Student: The target is the TrbM protein from Gammaproteobacteria: MKKTLLSTAFLCITASVSVPAQADNACKVVICLFGKMTGTSGGAGCHSAEKQFFSLNAFKKREHFNPAKTFALRQAFLGECIEADPATVSQVLSQFGRIRG

The starting binder is this nanobody: QVQLVESGGGLVQAGGSLRLSCAASGFTFSIFYMAWYRQAPGKEREWVAAIYSASGSTKYADSVKGRFTISRDNAKNTVYLQMNSLKPEDTAVYYCYVRTLDRYWGQGTQVTVSA

Computed backbone of the complex, before any changes:
Amino acid sequence: MKKTLLSTAFLCITASVSVPAQADNACKVVICLFGKMTGTSGGAGCHSAEKQFFSLNAFKKREHFNPAKTFALRQAFLGECIEADPATVSQVLSQFGRIRG
Amino acid sequence: QVQLVESGGGLVQAGGSLRLSCAASGFTFSIFYMAWYRQAPGKEREWVAAIYSASGSTKYADSVKGRFTISRDNAKNTVYLQMNSLKPEDTAVYYCYVRTLDRYWGQGTQVTVSA
Repeated sequence: MKKTLLSTAFLCITASVSVPAQADNACKVVICLFGKMTGTSGGAGCHSAEKQFFSLNAFKKREHFNPAKTFALRQAFLGECIEADPATVSQVLSQFGRIRG
Repeated sequence: QVQLVESGGGLVQAGGSLRLSCAASGFTFSIFYMAWYRQAPGKEREWVAAIYSASGSTKYADSVKGRFTISRDNAKNTVYLQMNSLKPEDTAVYYCYVRTLDRYWGQGTQVTVSA
């Protein structure tokens, strides 16, 4: 229900308008984590962006960590950044998408 | 500090061509999405074209598809916009754009297409 509304809003937003604030944060996360992987970035503001990403965690019954659902949450979050190359997003998710934050 | 410097604008007749350049500095050029925007007098700034870093994929606004080509030269830290079959409605200030942790714009270069 809420996921459907978010998906619909995302499609409407991509038609011709500015990217919302949550999508802007997703772009920062992609930049920061890709830089971490490649040793090319470490700019100011990456701490809070990384914290936001790693706060996305999913759990099974009895609060056991669920890596597959965690990956799905993080993938959906980073997918809001239309300025990010999908290849870069895929690499970030491959390295960071399933680890408990 | 991030700097973007556009050049190559000018006055051209309809049907003509121009090539815009954007020299970039102050960031690792090769890993960031780069784009061109334009703004005609009295109108809002609009997206024109973009190029992704890793895939090299390009995207274009419908109004310029088939006429404009964006490219990049990572060795020269430069992004280009080849504009062919120019129309009077392409008249605008053209801006280079990069998104790092923040958004950055160049100062712009004027393109004027006369009938």

All structures and binding outcomes here are computational estimates, and none has been measured.

Numbering straight along each chain, the first trial is the binder swap Y33R in CDR1, where tyrosine rests against target E83. What happens?

Tutor: It ranks worse, so the starting design remains the current lead. No reliable pose emerges. Arginine might seem a natural partner for glutamate, but its charge apparently cannot replace the packing of the ring.

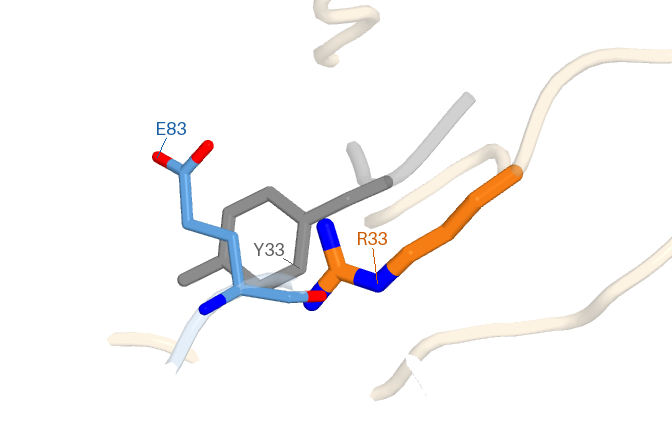
Binder swap Y33R beside target E83, with the old side chain gray, the new one orange and target residues blue. These views use one predicted model apiece and draw its polar contacts as dashes; the text follows the consensus of the predictions, so the two can differ.

Student: What about Y52F with L101F? In CDR2, Y52 hydrogen-bonds to the backbone of target I82 and touches E83, A84 and D85. In CDR3, L101 lies against target K28, G43 and C46.

Tutor: Predicted affinity is higher, and the pair is carried forward. The pose shifts, and F52 keeps its packing without the hydrogen bond, while F101 meets target K28, C32, G45 and C46. A broad ring may cover that patch better than leucine, but neither swap can be credited alone.

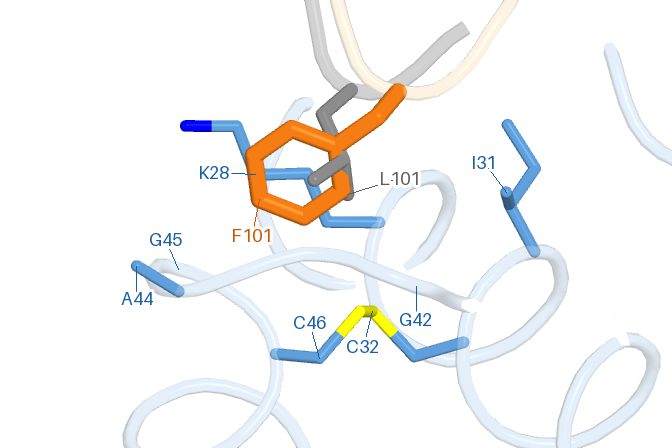
Binder swap L101F among target K28, I31, C32, G45 and C46.

Student: R103 in the binder's CDR3 forms a salt bridge with target D24. How does R103Y fare?

Tutor: Computed binding goes down. The binder shifts, and tyrosine only grazes target D24. Losing the charge pair is the likely cost.

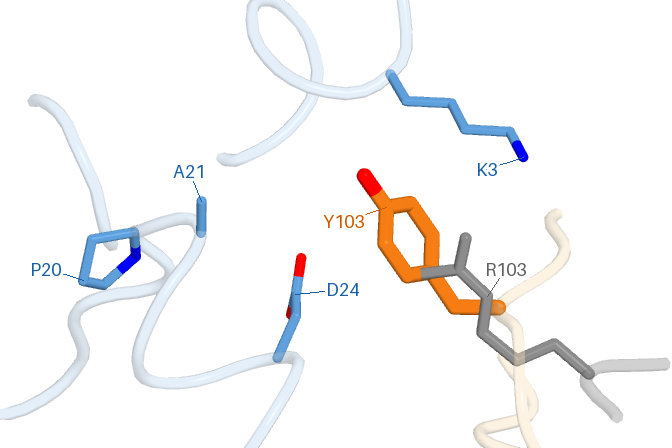
Binder swap R103Y with target K3, P20, A21 and D24.

Student: And A54S in CDR2, where the alanine's backbone hydrogen-bonds to target D85?

Tutor: The swap is predicted to be neutral and is not kept. Serine makes the same backbone bond, and its hydroxyl seems to find nothing useful in this pose.

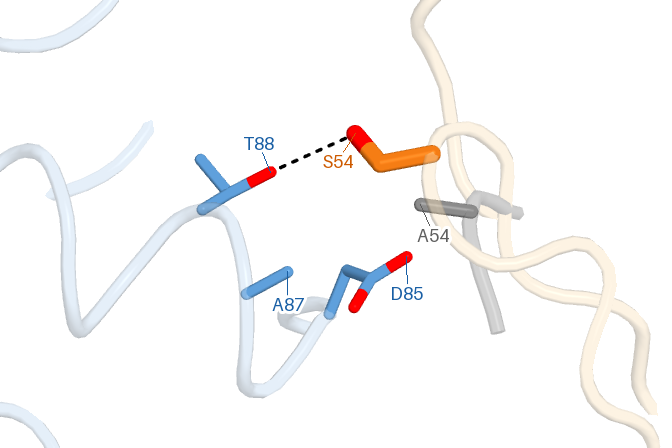
Binder swap A54S near target D85, A87 and T88.

Student: Binder F101 covers target K28, C32, G45 and C46. What does F101S do?

Tutor: It is predicted to be severely damaging. The binder can no longer be placed with confidence, probably because a small polar side chain leaves bare the surface that the ring covers.

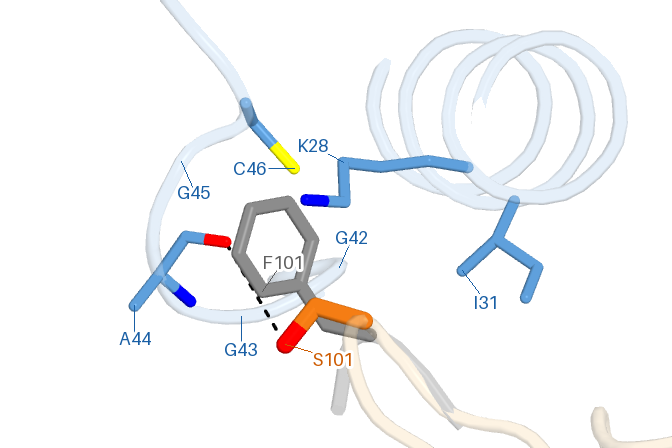
Binder swap F101S with target K28, I31 and the stretch from G42 to C46.

Student: M34 in the binder's CDR1 has no consistent contact with the target. What comes of M34T?

Tutor: It ranks better and joins Y52F and L101F in the current lead. Threonine has no lasting target contact either, so the contacts do not explain the gain.

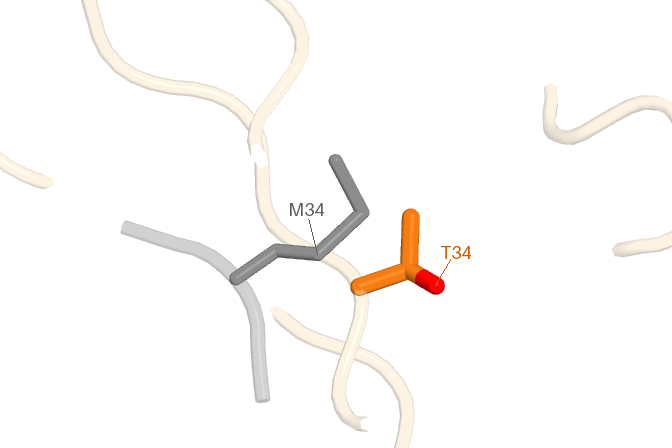
Binder swap M34T, with no target residue close enough to draw.

Student: Binder Y33 still leans on target E83. How does Y33N compare?

Tutor: Predicted affinity is far lower, and there is no dependable pose. Asparagine can form hydrogen bonds, but it presumably lacks the reach and flat surface that tyrosine supplies.

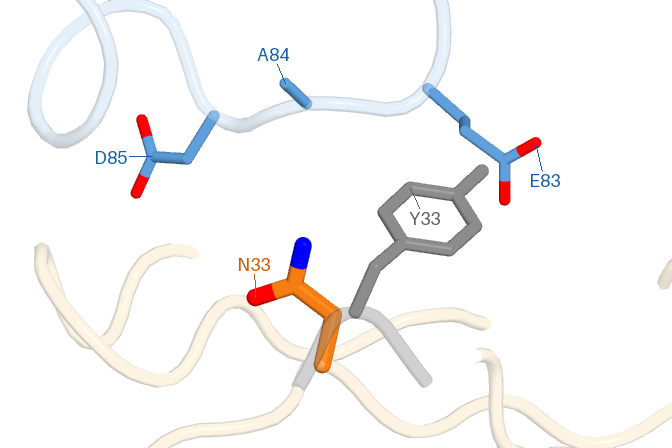
Binder swap Y33N near target E83, A84 and D85.

Student: What if Y33H replaces that same tyrosine against target E83?

Tutor: That ranks far worse. Histidine hydrogen-bonds to target E83, but the binder moves. Binder I31 gains contact with target T40, binder A54 with target F34, and binder S57 bonds to target D85. Meanwhile, binder F32 leaves target I31, binder S55 loses its backbone bond to target D85, and binder R99 stops packing against target E83. The new contacts apparently do not make up for the disturbed ones.

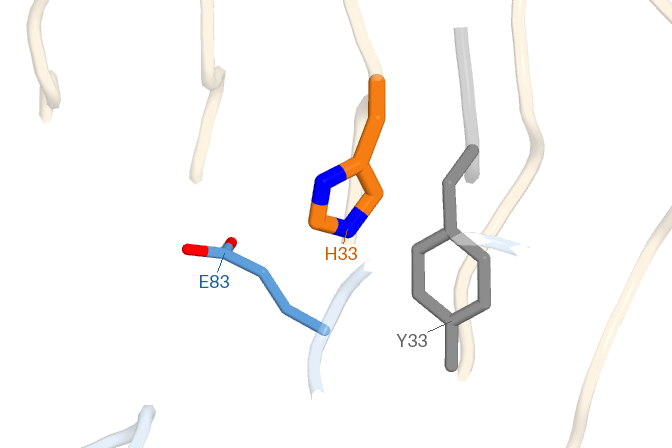
Binder swap Y33H beside target E83.

Student: In CDR3, binder Y97 both touches target E83 and hydrogen-bonds to it. What is the result of Y97R?

Tutor: Computed binding goes down sharply, leaving no trustworthy pose. The glutamate seems to need the placement of this ring and hydroxyl more than another positive charge nearby.

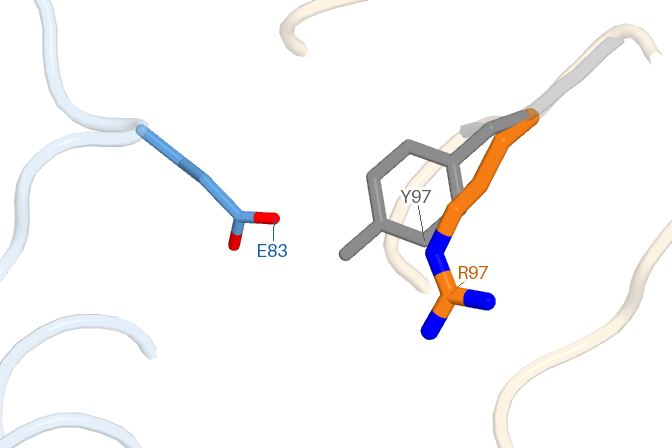
Binder swap Y97R, laid onto the earlier design's pose, with target E83.

Student: Binder R99, also in CDR3, forms salt bridges with target D24 and E83, bonds to the D24 backbone and lies along E83. What about R99Y?

Tutor: It is predicted to be strongly deleterious. No convincing complex is modelled. Neutral tyrosine cannot form salt bridges, so the swap probably removes a link between separate acidic parts of the target.

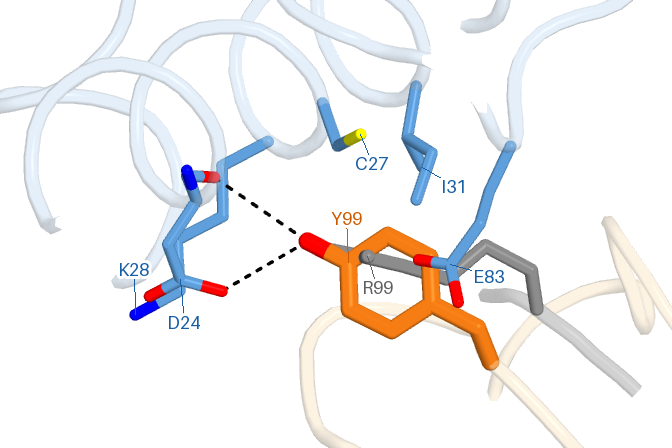
Binder swap R99Y among target D24, C27, K28, I31 and E83.

Student: In the current lead, binder A54 only brushes target D85 and T88. How does A54S do on this background?

Tutor: Here it is predicted to be advantageous, and it is kept. S54 touches target F34 and hydrogen-bonds to target T88. As the pose adjusts, binder F29 reaches target G43 and binder F32 reaches target A84 and T88, though binder S55 loses its backbone bond to target D85. Only M34T separates this trial from the neutral one, so it may have subtly changed where the serine can sit.

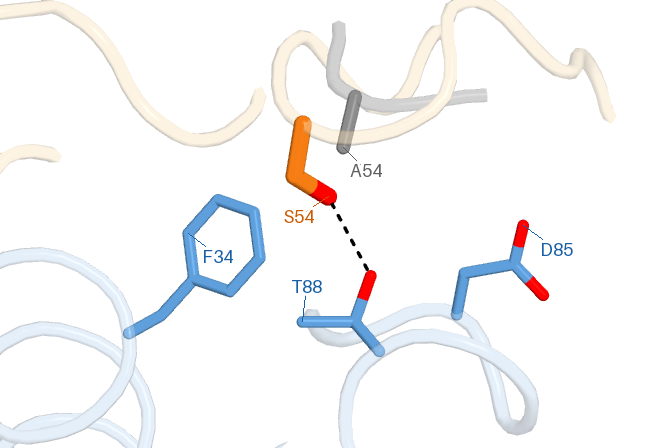
Binder swap A54S with target F34, D85 and T88.

Student: With S54 in place, binder Y33 still contacts target E83. What does Y33R give now?

Tutor: It ranks far worse than the current lead, with no well-defined pose. The intervening swaps do not seem to make arginine any better a substitute for the ring.

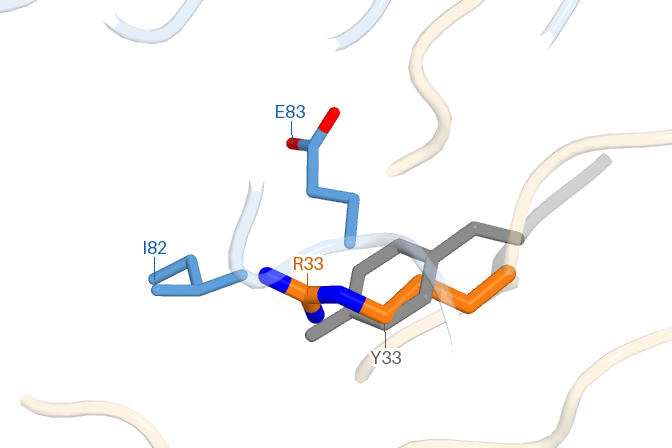
Binder swap Y33R, overlaid on the earlier design's pose, with target I82 and E83.

Student: And Y33P, putting proline where the tyrosine meets target E83?

Tutor: Predicted affinity is much lower, and the binder's placement is uncertain. Proline removes the aromatic surface and constrains the backbone, and either could be responsible.

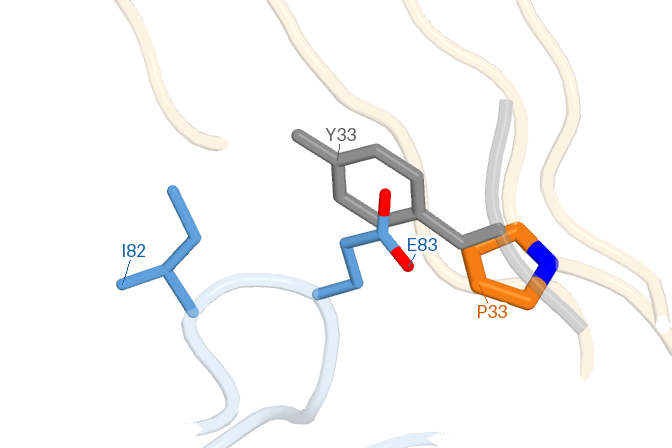
Binder swap Y33P, superimposed on the earlier design's pose, with target I82 and E83.

Student: How does F101Q turn out, at the binder ring that sits against target K28, C32, G45 and C46?

Tutor: It is predicted to be damaging. Glutamine hydrogen-bonds to the backbone of target G42 and touches G42, G43 and C46, but gives up K28, C32 and G45. A polar bond to the loop appears to be worth less than the ring's packing against the helices.

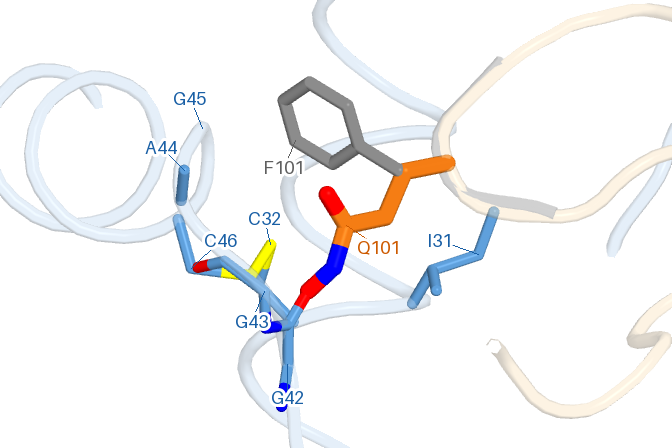
Binder swap F101Q with target I31, C32 and the stretch from G42 to C46.

Student: What does Y33H do in the current lead, where the tyrosine's partner is still target E83?

Tutor: Computed binding goes down steeply. Histidine stays against target E83, but the pose shifts again. Taken with arginine, asparagine and proline, this suggests that tyrosine's particular size and shape help seat the binder.

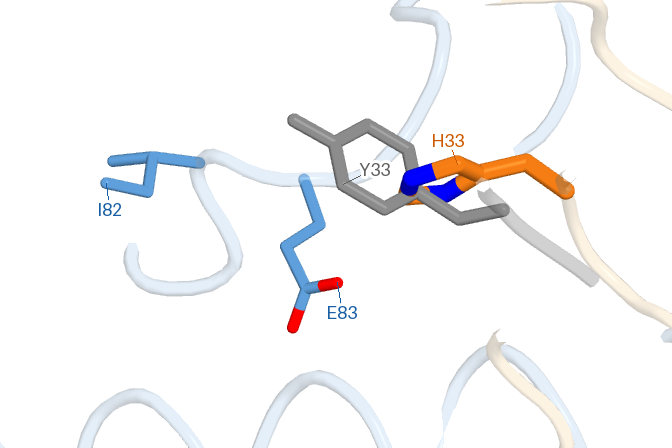
Binder swap Y33H near target I82 and E83.

Student: Suppose S54F and F101E come together. Binder S54 touches target F34 and bonds to T88, while binder F101 contacts target K28, C32, G45 and C46.

Tutor: The pair ranks worse. F54 still touches target F34 but loses the hydrogen bond, and E101 contacts only target G43. Both the missing hydroxyl and the reduced packing could contribute, and this trial cannot separate them.

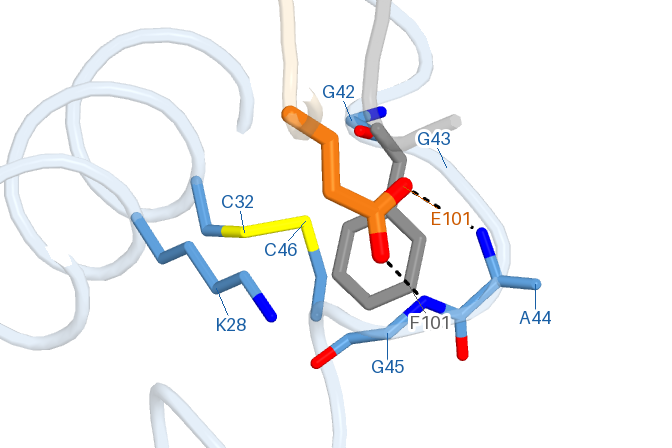
Binder swap F101E with target K28, C32 and the stretch from G42 to C46.

Student: Binder F52 lies across target E83, A84 and D85. What follows from F52L?

Tutor: It is predicted to be tolerated, ranking about the same, so the current lead keeps F52. Leucine holds on to target A84 and D85 but not E83. A bulky nonpolar side chain may be enough here.

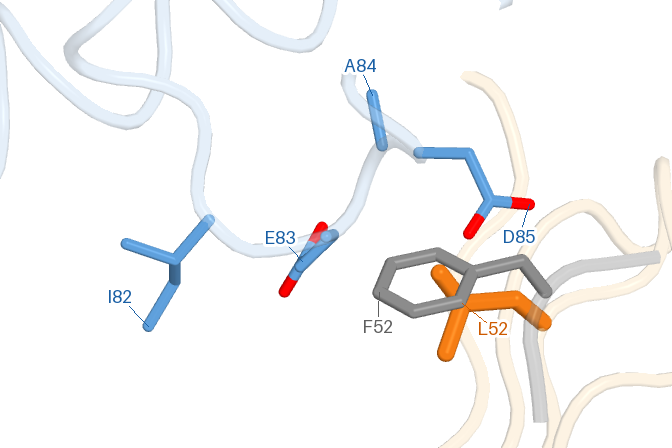
Binder swap F52L beside target I82, E83, A84 and D85.

Student: Which design ranks best overall?

Tutor: The one carrying M34T, Y52F, A54S and L101F. It ranks far better than the start, and its interface is predicted with confidence.

Its sequence is: QVQLVESGGGLVQAGGSLRLSCAASGFTFSIFYTAWYRQAPGKEREWVAAIFSSSGSTKYADSVKGRFTISRDNAKNTVYLQMNSLKPEDTAVYYCYVRTFDRYWGQGTQVTVSA

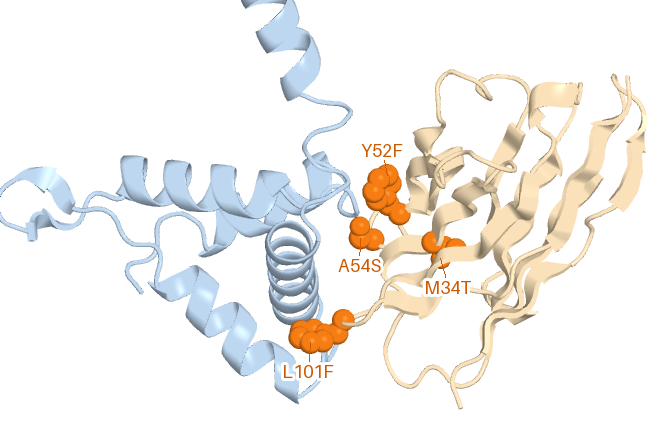
The whole final complex, with the target pale blue, the binder pale orange and the side chains that differ from the start as orange spheres.

Student: So what does this target want from a binder?

Tutor: The predictions favor surrounding target E83 with tyrosines at binder positions 33 and 97, plus an arginine at 99 that also pairs with target D24. They favor a large hydrophobic ring at binder 101, against target K28, C32, G45 and C46.

In CDR2, position 52 accepts phenylalanine or leucine, and serines supply the modelled hydrogen bonds: binder S54 to target T88, and binder S55 and S57 to target D85. Threonine is preferred to methionine at binder 34, and the predicted benefit of S54 appears only alongside it. Binder F29 packs against target G42 and G43, and binder F32 against target V30, I31, A84 and T88, though no trial varies either ring. Arginine ranks above tyrosine at binder 103, although its salt bridge is not among the final contacts.

The predictions argue against replacing Y33, Y97 or R99, and against small or polar residues at 101. Above all, they discourage trading a well-placed ring for an arginine just because the neighboring target residue is acidic.